# Designing a minibinder against a Mimiviridae HNH nuclease domain protein

The target was an HNH nuclease domain-containing protein from Mimiviridae.

Target sequence: MNNSNRYMGKLIDAKLLPKDDDGYTCCRWCNGPVKPPKRTMCSPECVHELSLRTNGNYLRNCVYKRDKGICAICNIDTKQTAKKILLLEGEEKEECLKEYSISLKRKIWMKKHGGGLWDADHIIAVKDGGGLCGLDNLRTLCIKCHKNETKILLTKSKKE

Starting binder sequence: MSEAERIIRELEKEVIQGEGEDLDEIYFTNKISKLEWMDLTDEQEQRVEKIKKELIKRILLYEQ

Computed backbone of the complex, before any changes:
Amino acid sequence: MNNSNRYMGKLIDAKLLPKDDDGYTCCRWCNGPVKPPKRTMCSPECVHELSLRTNGNYLRNCVYKRDKGICAICNIDTKQTAKKILLLEGEEKEECLKEYSISLKRKIWMKKHGGGLWDADHIIAVKDGGGLCGLDNLRTLCIKCHKNETKILLTKSKKE
Amino acid sequence: MSEAERIIRELEKEVIQGEGEDLDEIYFTNKISKLEWMDLTDEQEQRVEKIKKELIKRILLYEQ
Repeated sequence: MNNSNRYMGKLIDAKLLPKDDDGYTCCRWCNGPVKPPKRTMCSPECVHELSLRTNGNYLRNCVYKRDKGICAICNIDTKQTAKKILLLEGEEKEECLKEYSISLKRKIWMKKHGGGLWDADHIIAVKDGGGLCGLDNLRTLCIKCHKNETKILLTKSKKE
Repeated sequence: MSEAERIIRELEKEVIQGEGEDLDEIYFTNKISKLEWMDLTDEQEQRVEKIKKELIKRILLYEQ
């Protein structure tokens, strides 16, 4: 687990990975034998599990495929909201962009998947071990609900 | 050159044109995942789909 995280975003040489007693590469996720012609992971399922925990874009893609950008708290359809905002013009559009605190980078995300208006949120917080859980510990929150949940977490941290 | 085009060209070089066994499933999955958030042209989308199909084929070659 921890050794796999150090290779995030870099091409890895499979020859340098640990081997088992029979000479097979140990899978980066399950530590089981990797059978040729595979090199570093024994199955697509292992790639999925490792990617969920080590790749934020992959994680968000999975959450979007499941939830379709619908907020788990308020049920707003963030993809439809993004479409409506993109059709606005002039002062009305600028007012909406300001209301959502949408930066230029998030405007680009709004064009695809409504991503500027939602993010993935851990149901069990990372500080409580939730970062080790799979997709079931992830939910879609619109940007407003996400900000509100962050505010609640910070208040709890200060009471400690 | 756009960041999307740079990434696509890198993937084409490593996945389509390359014949080595050093395909890092996580590395390439990370790059493809990044592209899925970018605004791609239709031509770029077709190239990415070809890359995805070849990567799946090479990862799953042991299944006959």

All structures and binding outcomes here were predicted by computer, and none was measured in the laboratory.

## 1. Asn30→Arg

The first variant replaced Asn30, in the binder's second helix, with a longer, positively charged residue. The starting design could not be placed reliably on the target, so Asn30 had no known partners. When Asn30→Arg was modeled, the complex was essentially unaffected. The placement stayed uncertain, and the starting design remained the current lead.

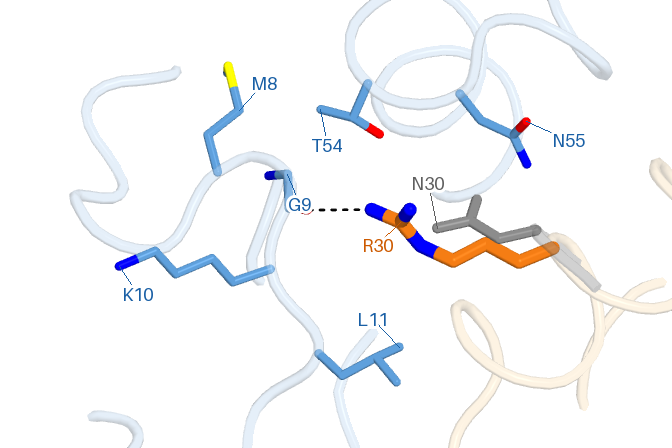
Asn30→Arg near target Leu11, Thr54 and Asn55, with the old side chain in gray, the new one in orange and target residues in blue. These views use one predicted model apiece and draw its polar contacts as dashes; the text follows the consensus of the predictions, so the two can differ.

## 2. Trp37→His

Binder Trp37, further along the second helix and also without assignable contacts, became a smaller, more polar ring. For this binder, Trp37→His was predicted to hinder binding. No dependable pose emerged, so the loss of nonpolar surface was only a possible explanation.

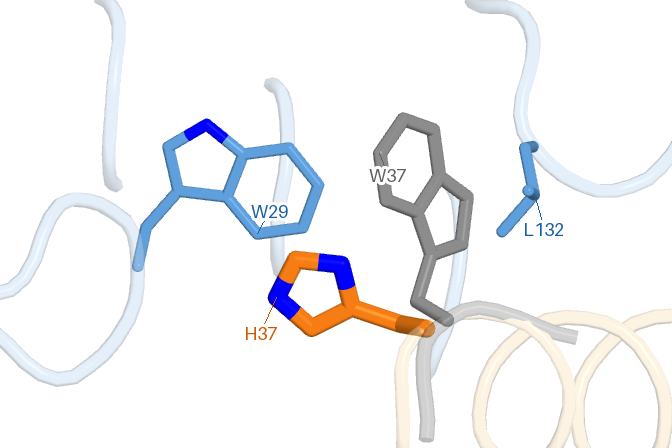
Trp37→His near target Trp29 and Leu132, with the old binder overlaid on the new pose.

## 3. Trp37→Gln

The same tryptophan was exchanged for a flexible amide. The Trp37→Gln variant lost predicted affinity and had no reliable placement. Like histidine, glutamine could offer hydrogen bonds, but perhaps too little surface to bury.

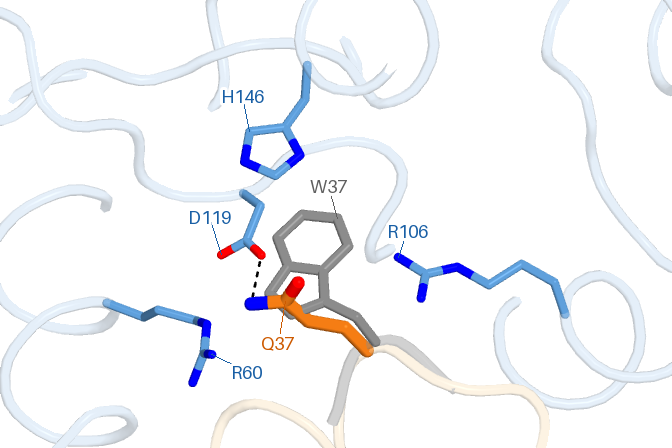
Trp37→Gln near target Arg60, Arg106, Asp119 and His146, with the old binder overlaid on the new pose.

## 4. Trp37→Met

Methionine kept binder position 37 hydrophobic while removing the ring. When Trp37→Met was modeled, the complex was destabilized, and its geometry remained uncertain. Taken with histidine and glutamine, this suggested that tryptophan's large, flat ring mattered beyond simple hydrophobicity. Trp37 stayed.

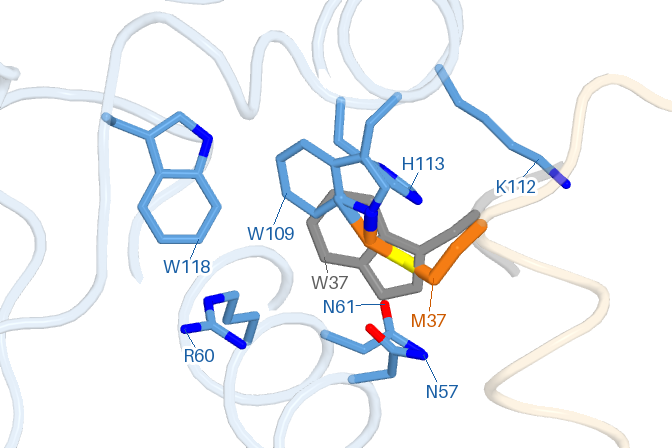
Trp37→Met near target Asn57, Arg60, Asn61, His113 and Trp118.

## 5. Glu25→Lys

This change reversed the charge of Glu25, which lay early in the binder's second helix and had no established partners. Glu25→Lys was computed to hinder binding. There was no trustworthy pose to inspect, but the target is rich in lysine and arginine and may have preferred an acid here.

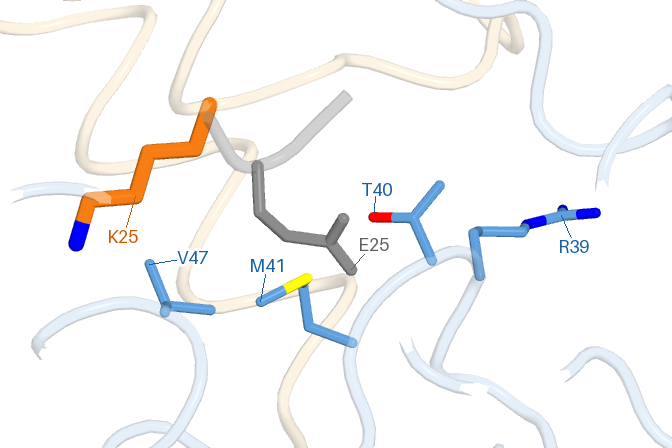
Glu25→Lys near target Arg39, Thr40, Met41 and Val47.

## 6. Glu25→Arg

The same glutamate became arginine, whose positive charge is spread over a flat group. The Glu25→Arg variant lost predicted affinity, again without a settled pose. Both basic residues had fared worse, which pointed to charge more than shape.

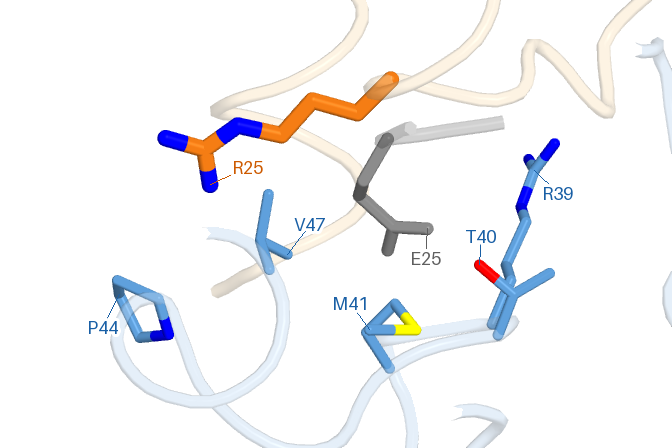
Glu25→Arg near target Arg39, Thr40, Met41 and Pro44.

## 7. Asp24→Asn

Asp24, in the loop before the binder's second helix, had no assignable contacts. Asparagine preserved its shape while removing its charge. When Asp24→Asn was modeled, the complex was destabilized. The pose was unresolved, but so conservative a swap suggested that the carboxylate was useful.

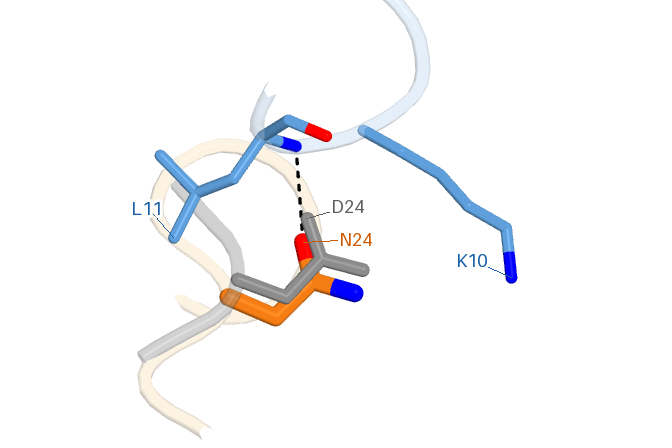
Asp24→Asn near target Lys10 and Leu11, with the old binder overlaid on the new pose.

## 8. Glu25→Asn

Binder Glu25 was next replaced by a shorter, neutral residue. Glu25→Asn was expected to hinder binding, and it gave no reliable pose. Repulsion alone could not explain all three results at this position. The common feature, and the likelier cause, was the loss of glutamate's acidic group.

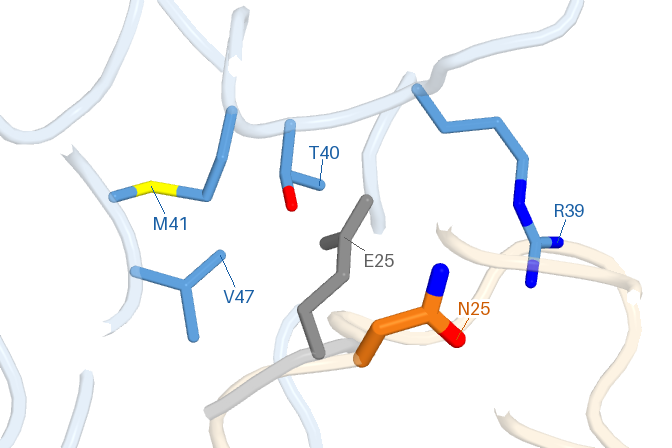
Glu25→Asn near target Arg39, Thr40, Met41 and Val47.

## 9. Asp24→Gly

This change removed the binder's Asp24 side chain, allowing the loop more freedom. The Asp24→Gly variant lost predicted affinity and could not be placed with confidence. As with asparagine, the missing negative charge was a plausible cause.

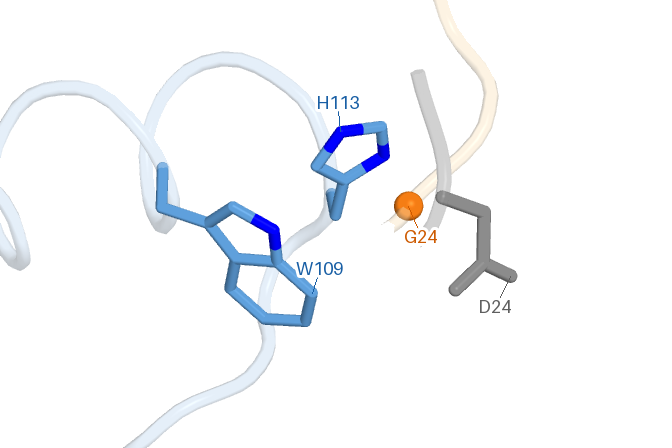
Asp24→Gly near target Trp109 and His113, with the old binder overlaid on the new pose.

## 10. Tyr62→Trp

Tyr62, in the binder's C-terminal loop and without known partners, became a larger aromatic residue. When Tyr62→Trp was modeled, the complex was about as stable as before. The bigger ring did not settle the pose, and the starting design was still the current lead.

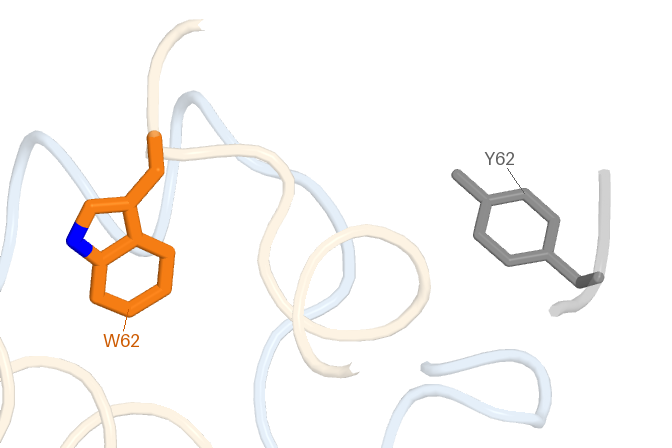
Tyr62→Trp, with no target residue close enough to be drawn.

## 11. Glu10→Gln

Glu10, in the binder's first helix, had no assignable contacts. Glutamine neutralized it with little difference in size. For this binder, Glu10→Gln was predicted to help binding, and the variant became the current lead.

The binder now took up a defined position on the target, yet Gln10 made no consistent contact with it. The contacts therefore did not explain the gain. An indirect effect on the binder's helices or charge distribution was possible.

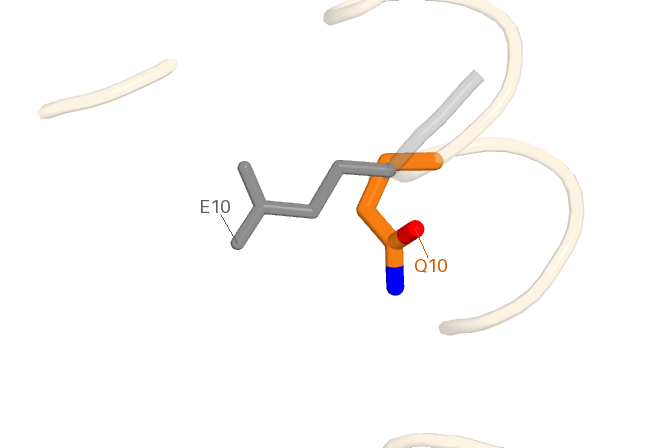
Glu10→Gln, with no target residue close enough to be drawn.

## 12. Leu23→Thr

In the current lead, loop residue Leu23 only grazed target Arg39. It was replaced with the smaller, polar threonine. The Leu23→Thr variant lost predicted affinity and was dropped.

The pose became uncertain again, which so marginal a contact could hardly explain. Threonine branches next to the backbone and may have restricted the shape of the loop.

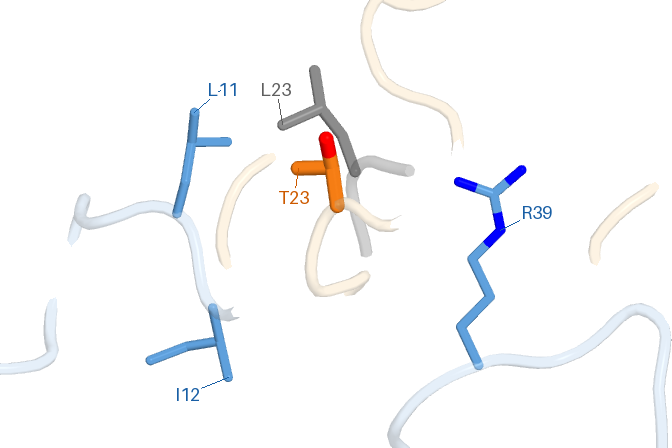
Leu23→Thr near target Leu11, Ile12 and Arg39.

## 13. Ile59→Gly

Ile59, in the binder's C-terminal loop, rested against target Lys38 and Pro44. Glycine removed that side chain. When Ile59→Gly was modeled, the complex was stabilized, and this became the current lead, carrying Gln10 and Gly59.

Gly59 only brushed target Lys38, but contacts shifted elsewhere. Binder Gly20 and Leu23 gained backbone hydrogen bonds to target Arg39, and Leu23 took over from binder Tyr27 in packing against target Leu11. Binder Trp37 lost its hydrogen bond to the backbone of target Asn57 and its packing against target Asn61. Less bulk or more flexibility at position 59 may have let the binder settle better around target Arg39, outweighing those losses.

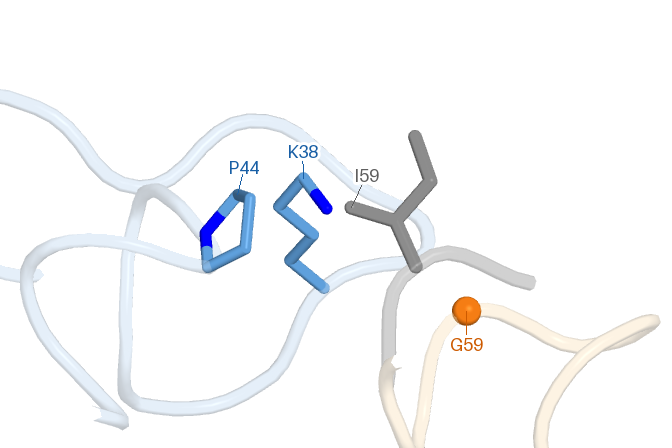
Ile59→Gly near target Lys38 and Pro44.

## 14. Leu23→Ala

Binder Leu23 now lay against target Leu11 and made a backbone hydrogen bond to target Arg39. Alanine trimmed it to a methyl group. Leu23→Ala was predicted to be roughly binding-neutral, and the current lead was kept.

Ala23 preserved the hydrogen bond but lost the packing, while binder Tyr27 returned to target Leu11. Leucine's side chain thus seemed dispensable, probably because a neighbor could cover the same nonpolar spot.

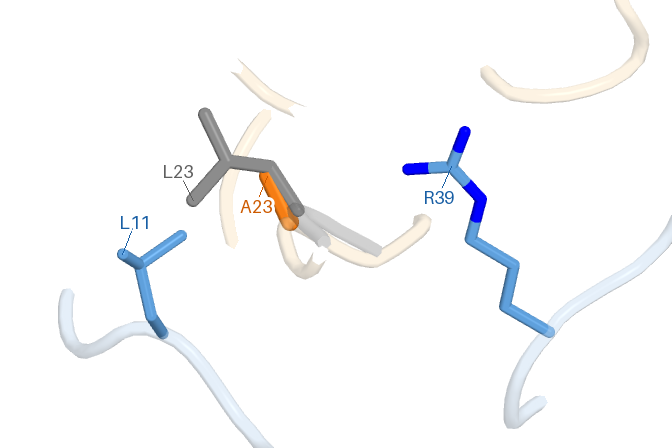
Leu23→Ala near target Leu11 and Arg39.

## 15. Tyr62→His

In the current lead, Tyr62 hydrogen-bonded to target Lys38 and packed against target Ser43, Pro44 and Val47. Histidine put a smaller, more polar ring in its place. The Tyr62→His variant lost predicted affinity and was not kept.

His62 retained only the contact with target Pro44, and binder Ile26 lost its packing against target Arg28. Histidine probably could not span this patch. A need for a large ring would also fit the tolerance of tryptophan, although that was seen before any pose was established.

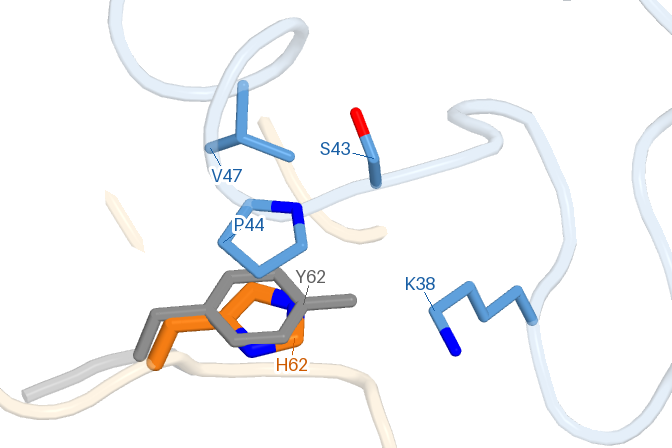
Tyr62→His near target Lys38, Ser43, Pro44 and Val47.

## 16. Leu23→Lys

Binder Leu23, still touching target Leu11 and bonded through its backbone to target Arg39, became a long, positively charged residue. When Leu23→Lys was modeled, the complex was stabilized, making this the current lead.

Lys23 kept the backbone hydrogen bond and gave up the packing, and binder Tyr27 again covered target Leu11. Alanine had done the same without a gain, so these contacts did not explain the improvement. Lysine may have suited an exposed loop position while, unlike threonine, leaving the backbone unhindered.

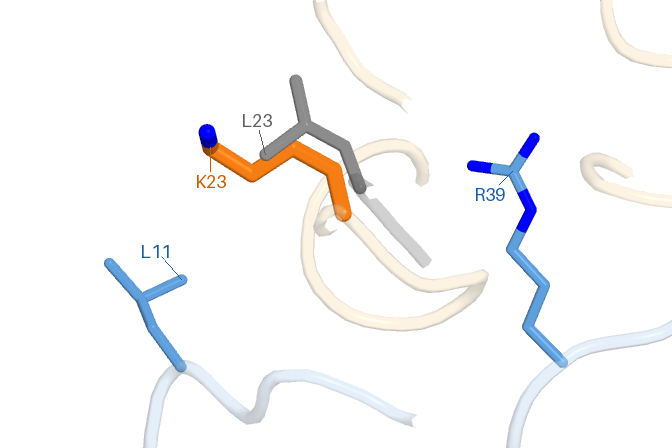
Leu23→Lys near target Leu11 and Arg39.

## What the predictions favored

The best design combined Glu10→Gln, Ile59→Gly and Leu23→Lys. It had a confidently modeled interface and was predicted to bind far better than the starting design.

Final binder sequence: MSEAERIIRQLEKEVIQGEGEDKDEIYFTNKISKLEWMDLTDEQEQRVEKIKKELIKRGLLYEQ

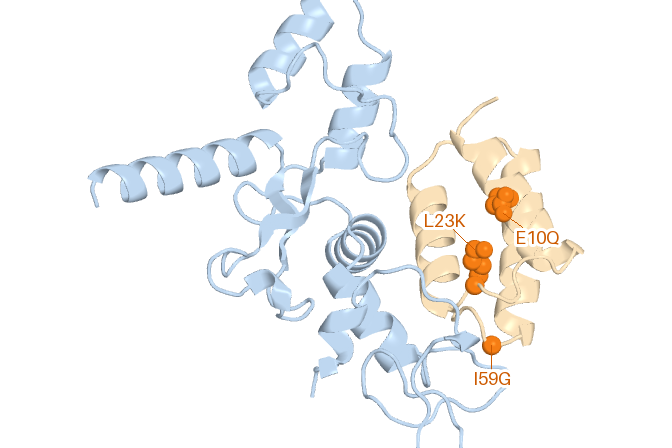
The whole final complex, with the target in pale blue, the binder in pale orange and side chains that differ from the start as orange spheres.

None of the three new residues made a substantial side-chain contact with the target. They appeared instead to help existing residues engage it.

Around the target's Arg39 loop, the predictions favored acids and accessible backbone groups. Binder Asp24 formed a salt bridge with target Arg28 and a hydrogen bond to target Thr40. Binder Glu25 hydrogen-bonded to the backbone of target Arg39, Thr40 and Met41, whose NH groups would suit a carboxylate. This offered a likely reason why every replacement of either acid had fared worse. Binder Gly20 and Lys23 held target Arg39 through their own backbones.

Beside this polar site, the predicted interface relied on nonpolar packing. Binder Ile26 lay against target Arg28, Met41, Val47 and Leu50, binder Tyr27 covered target Leu11, and binder Thr29 met target Val47 and Tyr58. Further along the helix, binder Asn30 and Glu36 hydrogen-bonded to target Asn55 and Asn61, respectively, and binder Asp39 paired with target Lys111. These roles were read from the structure and, apart from Asn30, never probed by a change.

Two large aromatic residues filled broader patches. Binder Trp37 packed against target Asn57, Arg60, His113 and Trp118, and in the final model it hydrogen-bonded to target Asn61 and the Asn57 backbone. Binder Tyr62 spanned target Lys38, Ser43, Pro44 and Val47.

Overall, the predictions favored a binder with acids at 24 and 25, tryptophan at 37 and a large aromatic ring at 62, supported by glutamine at 10, lysine at 23 and glycine at 59. They argued against neutralizing either acid, reversing the charge at 25, shrinking either ring or placing threonine at 23.